# A minibinder against a DUF1885 family protein

The target was a DUF1885 family protein from Bacillales, possibly a single domain of it.

Target sequence: MVITTTDGGGVFDMSQSAFIYFAPTSAVSSLSPEELKEKLLYYLDQLTKTAQQLNWDYADAGFPYTIETKQEAKDQWFYLKGTNFLYKHIVFGVGREQADGEDRSFVQIVLPDDCTPGDKSKGNEFGKFLARHLKAQLKLFNGRTMHFQPRK

Starting binder: QEEEEFTQEEKHEIMGGAMEERFDLEADEGEDPTAEEMLEALLEKYKDNPYKQRLFRSFLNFLRRLNQ

Computed backbone of the complex, before any changes:
Amino acid sequence: MVITTTDGGGVFDMSQSAFIYFAPTSAVSSLSPEELKEKLLYYLDQLTKTAQQLNWDYADAGFPYTIETKQEAKDQWFYLKGTNFLYKHIVFGVGREQADGEDRSFVQIVLPDDCTPGDKSKGNEFGKFLARHLKAQLKLFNGRTMHFQPRK
Amino acid sequence: QEEEEFTQEEKHEIMGGAMEERFDLEADEGEDPTAEEMLEALLEKYKDNPYKQRLFRSFLNFLRRLNQ
């Protein structure tokens, strides 16, 4: 399922979404919302470790969100809610699509219309982490593509 | 106020860079790099970027002074 922030019935503005697409050579073939939360918590743990190595108290600035779930969406998406005025919301969803007769699963990162520059920076950061960690293809918010899967 | 204090934007950039190097090295057979190793890799990666060179070198020098 593709999450949109504005419903106009057509292809939505891809500059507000980034996608992580899984290929047969990726580390996994799909990711559930719960597994995705686990990856973000792993990322936070690594941030904490790195901050300690850099001798910083960085926790609030490194992951300035709480992870929020709505029961009606627990199988499809969740969101990050900012803990200060520099960060508002980032939405994470999972879905499947058909491209050229192939099913592929994806993660979608959505920046709502009122997102901040901080949200966009963190969204890019999370997208690169997930794609690298899972050996997947990343389509960035600006439409550019990065490839982390083995052998194209 | 010392040159060693970094703005939030600078901290985010240093952390972002360090995390990139940590995850690149994680993909390379489970290495757990030190802070100096991550920053030295960043200096090589961004050797053609004067701003990032100055930023990462400033932090590396700060870190080395703490470890004396």
């Amino acid at each position: 399922m593709v999450i949109t922030t504005t419903d106009g019935g057509g292809v939505f503005d891809m500059s507000q979404s980034a996608f992580i697409y899984f290929a047969p050579t990726s580390a996994v073939s799909s990711l559930s919302p719960e597994e995705l939360k686990e990856k973000l918590l792993y990322y936070l743990d690594q941030l904490t470790k790195t901050a300690q190595q850099l001798n910083w108290d960085y926790a609030d600035a490194g992951f300035p969100y709480t992870i929020e779930t709505k029961q009606e969406a627990k199988d499809q998406w969740f969101y990050l809610k900012g803990t200060n005025f520099l960060y508002k919301h980032i939405v994470f969803g999972v879905g499947r699509e058909q491209a050229d007769g192939e099913d592929r699963s994806f993660v979608q990162i959505v920046l709502p219309d009122d997102c901040t520059p901080g949200d966009k920076s963190k969204g890019n950061e999370f997208g690169k982490f997930l794609a690298r960690h899972l050996k997947a293809q990343l389509k960035l918010f600006n439409g550019r593509t990065m490839h982390f899967q083995p052998r194209k | 106020q010392e040159e060693e204090e970094f703005t939030q934007e600078e901290k985010h950039e240093i952390m972002g860079g360090a995390m990139e190097e940590r995850f690149d090295l994680e993909a390379d057979e489970g290495e757990d790099p030190t802070a100096e190793e991550m920053l030295e890799a960043l200096l090589e990666k961004y050797k053609d970027n004067p701003y990032k060179q100055r930023l990462f070198r400033s932090f590396l020098n700060f870190l080395r002074r703490l470890n004396q």

Nothing was tested at the bench: all structures and effects on binding are a model's predictions.

## Around the target's L54 and W56

Trial 1 made Q8S/F59W in the starting binder, the first incumbent. Q8 had no lasting target contact, while F59, in helix 3, rested against the target's L54 and W56. The variant performed on a par with the incumbent in silico and was set aside. W59 kept both partners and hydrogen-bonded to the L54 backbone, but the binder's I14 lost W56, perhaps offsetting that gain.

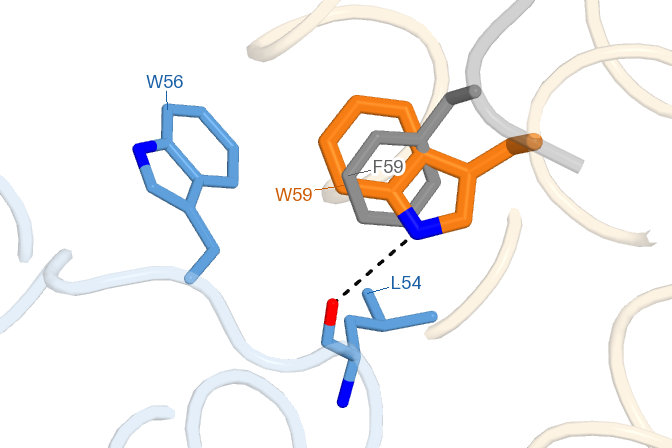
F59W beside L54 and W56, with the old side chain gray, the new one orange and target residues blue. Dashes in these pictures mark polar contacts in a single prediction; the description keeps to bonds found in a majority of the models.

Trial 2 combined M15Y/F59L. M15, in helix 1, lay against the target's L47, T50, A51 and W56, adjoining the patch F59 covered. This pair underperformed in silico. Y15 retained those neighbors and hydrogen-bonded to the L47 backbone, whereas L59 lost L54. Reduced coverage by leucine, or an awkward fit for the rigid tyrosine, could have been responsible.

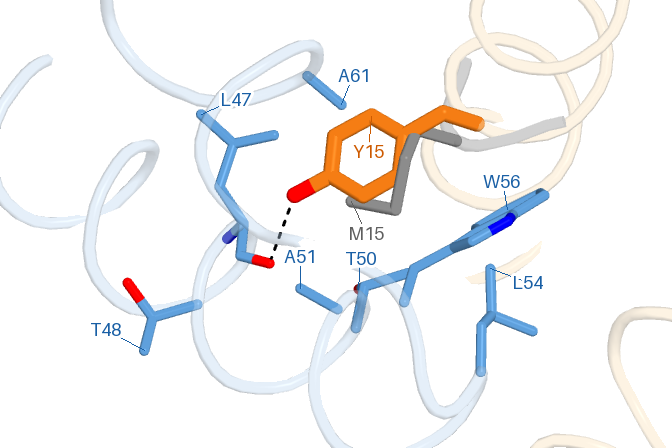
M15Y among the target's L47, T50, A51 and W56.

## Along the target helix from Y42 to L54

In trial 3, M19A/A35I altered a helix 1 methionine touching the target's Y43, Q46, L47 and T50, and a helix 2 alanine against its Q53. The design underperformed severely in silico. No reliable binding arrangement emerged. Alanine may have left a cavity, or isoleucine may have crowded Q53.

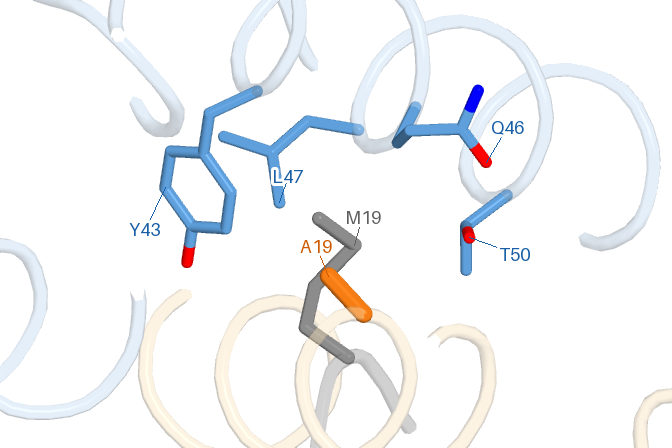
M19A with the target's Y43, Q46, L47 and T50.

Trial 4, I14S/M15I, changed adjacent binder residues that both touched the target's W56, with M15 also reaching L47, T50 and A51. It too underperformed by a wide computed margin. Its placement was uncertain, plausibly because polar serine and shorter, branched isoleucine covered this hydrophobic patch poorly.

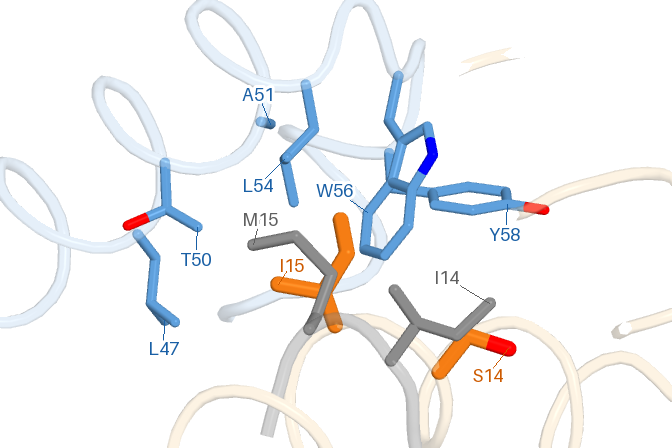
I14S and M15I near the target's L47, T50, A51 and W56.

Trial 5 introduced M19H/D24W, replacing the methionine beside the target's Y43 and L47 and an aspartate salt-bridged to its R132. In silico, it greatly underperformed the incumbent. The model could not position it with confidence. Histidine probably mimicked a flexible, nonpolar chain badly, and tryptophan could not supply the lost charge.

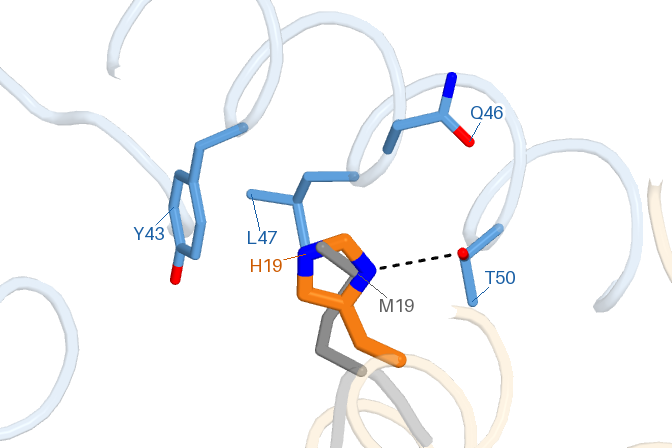
M19H facing the target's Y43, Q46, L47 and T50.

Trial 6 tested F23M/T34H. F23, in helix 1, sat against the target's Y43, Q46 and F129, while loop residue T34 grazed Q53. Marked underperformance followed in silico. H34 still only grazed Q53, but M23 held F129 alone, and the binder's E26 lost its hydrogen bond to the target's Y42. A broad ring seemed better suited to spanning this aromatic site.

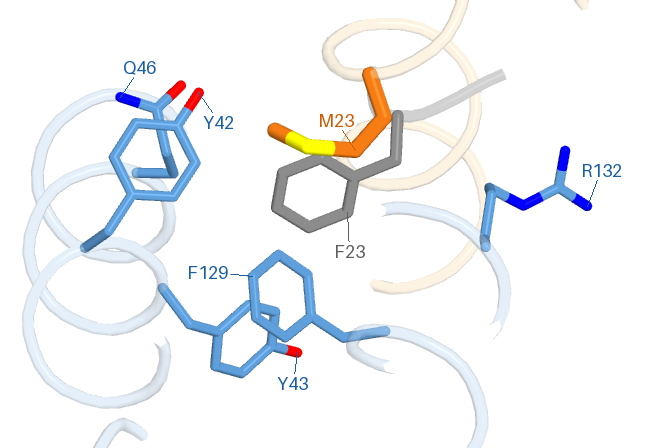
F23M near the target's Y42, Y43, Q46 and F129.

## The flanks of binder helix 1

Trial 7 made H12E/D28E. H12 brushed the target's A61 and Y87, and D28 had no consistent partner. The variant outperformed the incumbent in silico and replaced it. Neither glutamate made a lasting contact, so the contacts did not explain the gain.

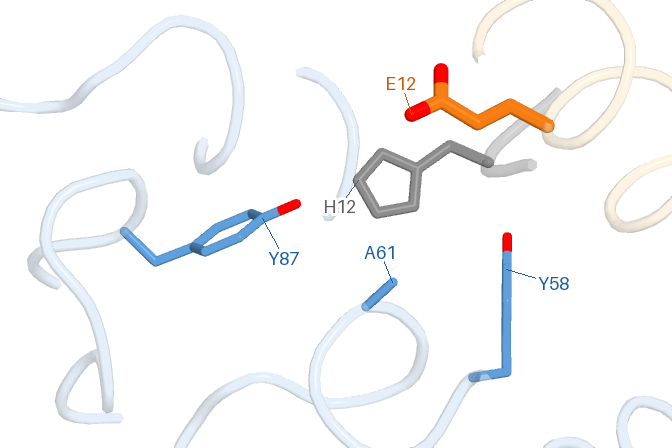
H12E with the target's Y58, A61 and Y87.

Trial 8 added E26M/A27D. E26 had hydrogen-bonded to the target's Y42, while A27 had no regular contact. Outperforming in silico, this design became the incumbent. M26 only skimmed Y42 and Q46, but D27 formed a salt bridge with the target's R132. The binder shifted, bringing its F6 and K11 against Y58 and breaking its D32 salt bridge to K49. The new charge pair or the repositioning may have helped.

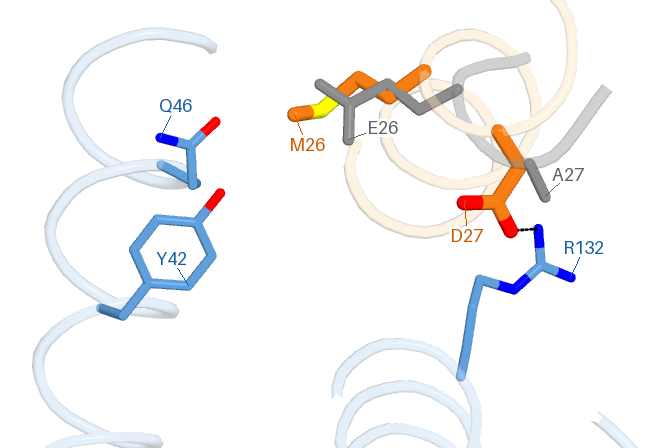
E26M and A27D near the target's Y42, Q46 and R132, with the old binder overlaid on the new pose.

Trial 9, I14G/M26F, exchanged the isoleucine against the target's W56 and the methionine skimming Y42 and Q46. It underperformed heavily in silico. G14 merely brushed L54, F26 found no stable partner, and the binder's A18 lost W56. As with serine earlier, removing nonpolar bulk at position 14 was a likely cost, and glycine may also have loosened the helix.

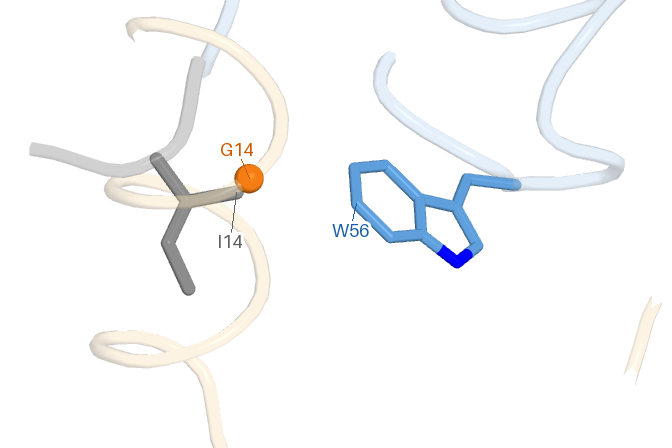
I14G beside the target's W56, with the old binder overlaid on the new pose.

In trial 10, K11Q/D27G replaced a lysine lying against the target's Y58 and the aspartate paired with R132. The computed result was level with the incumbent, which stayed. Q11 met W56 instead, G27 lacked a partner, and a shift of the binder restored its D32 bridge to K49. The D27 bridge thus appeared dispensable, at least when other contacts compensated.

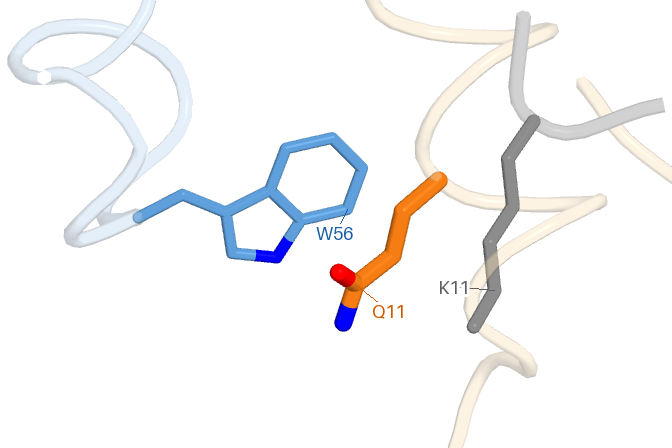
K11Q beside the target's W56, with the old binder overlaid on the new pose.

Trial 11 paired F6D/D27R, changing a loop phenylalanine against the target's Y58 and, again, the partner of R132. The design underperformed in silico. Neither new residue held a target contact, and the binder's F59 lost L54 and N55. Removing the ring, or putting a positive charge near R132, could each have hurt.

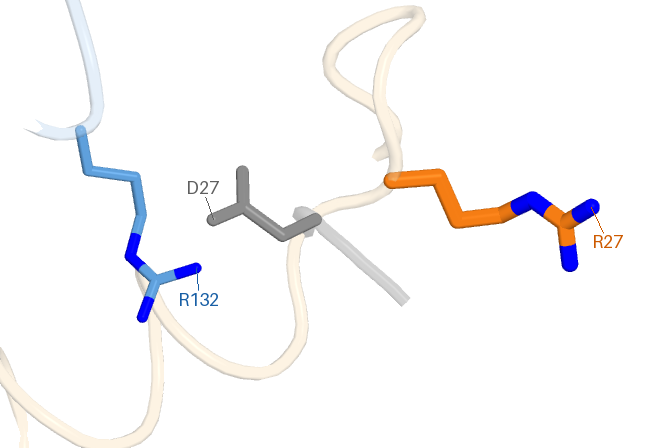
D27R near the target's R132.

## The target loop from N55 to A61

Trial 12 made K11V/A18M, at helix 1 positions touching the target's Y58 and W56, respectively. The incumbent held, as this variant underperformed in silico. V11 touched both aromatics and M18 reached T50 and L54, but the binder's F6, Q8 and E12 lost contacts with Y58, L86 and Y87. The added bulk at position 18 may have disturbed the wider fit.

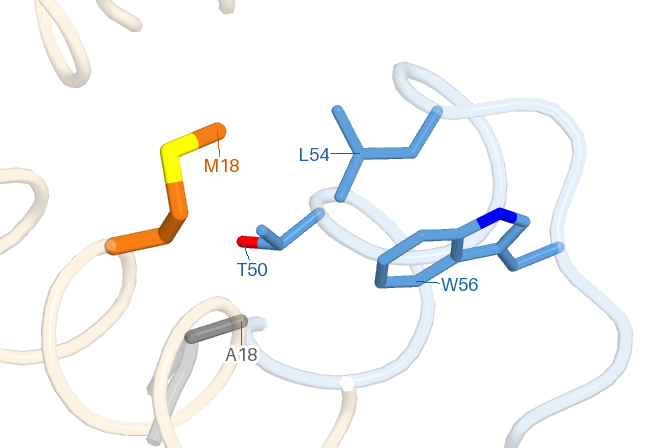
A18M among the target's T50, L54 and W56.

Trial 13 combined G16P/F59Y. G16, in helix 1, made slight contact with the target's E125, and F59 now lay against L54 and N55. The pair strongly outperformed the incumbent in silico and was carried forward. P16 nestled against E125, while Y59 kept the same partners. The binder's F6 and K11 gained W56, and its E12 gained Y58. Proline may have reshaped the helix favorably, although its contribution could not be separated from tyrosine's.

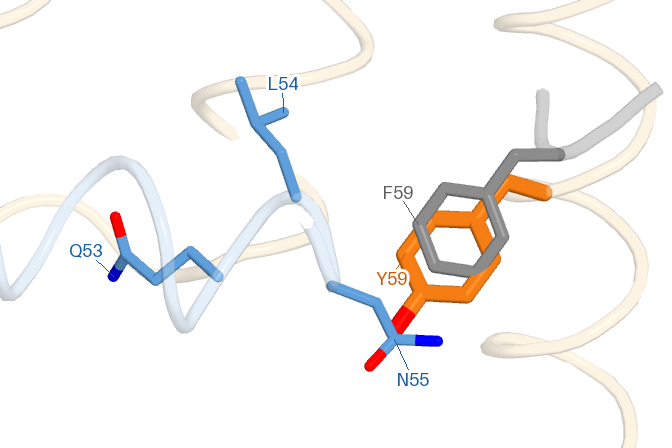
F59Y beside the target's Q53, L54 and N55.

Trial 14 tried M15Y/P33Y. M15 by now touched the target's L47, T50, A51, W56 and Y58, and the backbone of loop residue P33 hydrogen-bonded to Q53. In silico, the variant underperformed drastically. No dependable pose was found. Tyrosine may again have fitted poorly at position 15, while losing proline may have slackened the binder's loop.

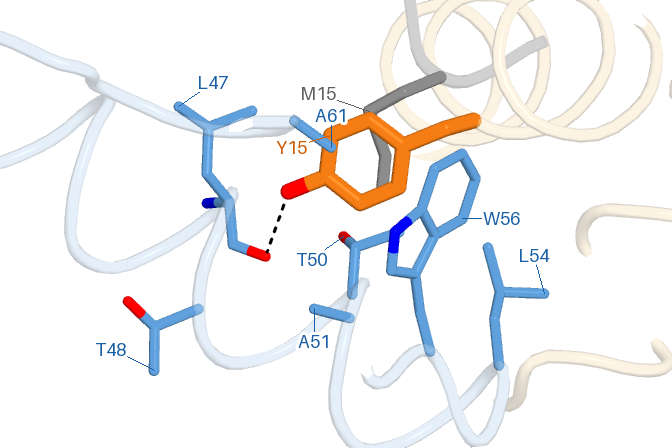
M15Y surrounded by the target's L47, T50, A51 and W56.

Trial 15, K11R/M15I, changed that same methionine and the lysine lying across the target's W56 and Y58. It underperformed the incumbent in silico. R11 kept only Y58, and I15 touched Y58, A61 and G62, abandoning L47, T50, A51 and W56. Isoleucine apparently could not fill the site as methionine had.

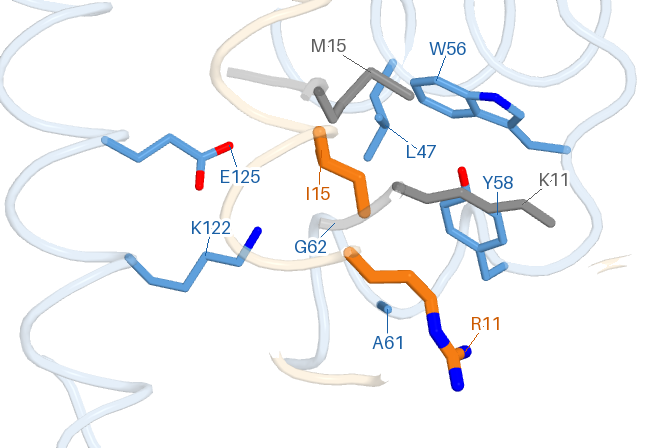
K11R and M15I near the target's L47, W56, Y58, A61 and G62.

Trial 16 made E12A/P33R. E12 rested against the target's Y58 and A61, and P33 made its backbone hydrogen bond to Q53. The outcome was substantial underperformance in silico. R33 preserved that bond, but A12 only brushed W56, and the binder's F6–W56, R22–Q46 and D27–R132 contacts disappeared. A shorter side chain at position 12, or a more flexible loop, may have unsettled the interface.

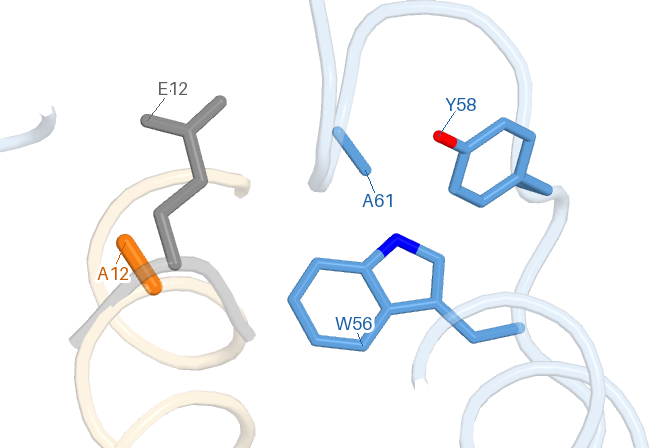
E12A near the target's W56, Y58 and A61.

## The assembled interface

The best design was that of trial 13, carrying H12E/G16P/E26M/A27D/D28E/F59Y. It far outperformed the starting binder in silico, with a confidently predicted interface.

Final binder: QEEEEFTQEEKEEIMPGAMEERFDLMDEEGEDPTAEEMLEALLEKYKDNPYKQRLFRSYLNFLRRLNQ

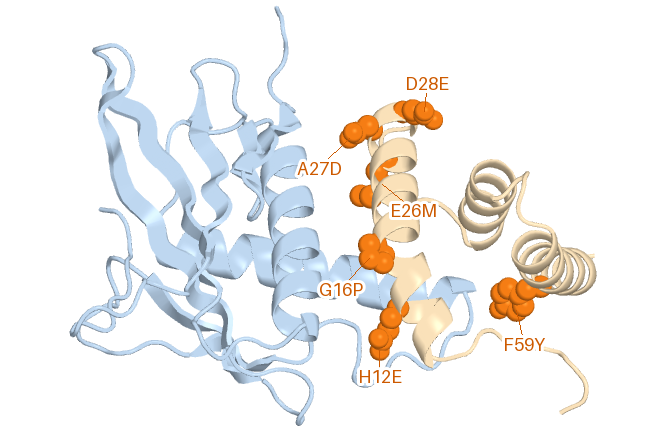
The final complex, with the target pale blue, the binder pale orange and side chains differing from the start as orange spheres.

Because edits came in pairs, preferences at single positions remained inferences. The predictions favored a nonpolar face on binder helix 1: I14 against the target's W56, flexible methionines at 15 and 19 around L47 and T50, and an aromatic F23 spanning Y43 and F129. Around this core, they favored F6, K11 and E12 along the target's W56–A61 loop, a small residue at 18, and P16 against E125 together with Y59 against L54 and N55.

Polar contacts completed the modelled interface. The binder's R22 hydrogen-bonded to Q46, T50 and Q53, and the backbone of its P33 to Q53. Its D24 and more dispensable D27 paired with R132, and D32 with K49. The predictions argued against shrinking positions 14 or 19, substituting rings or branched chains for the core methionines, removing the ring at 23, replacing P33, or placing a positive charge beside the target's R132.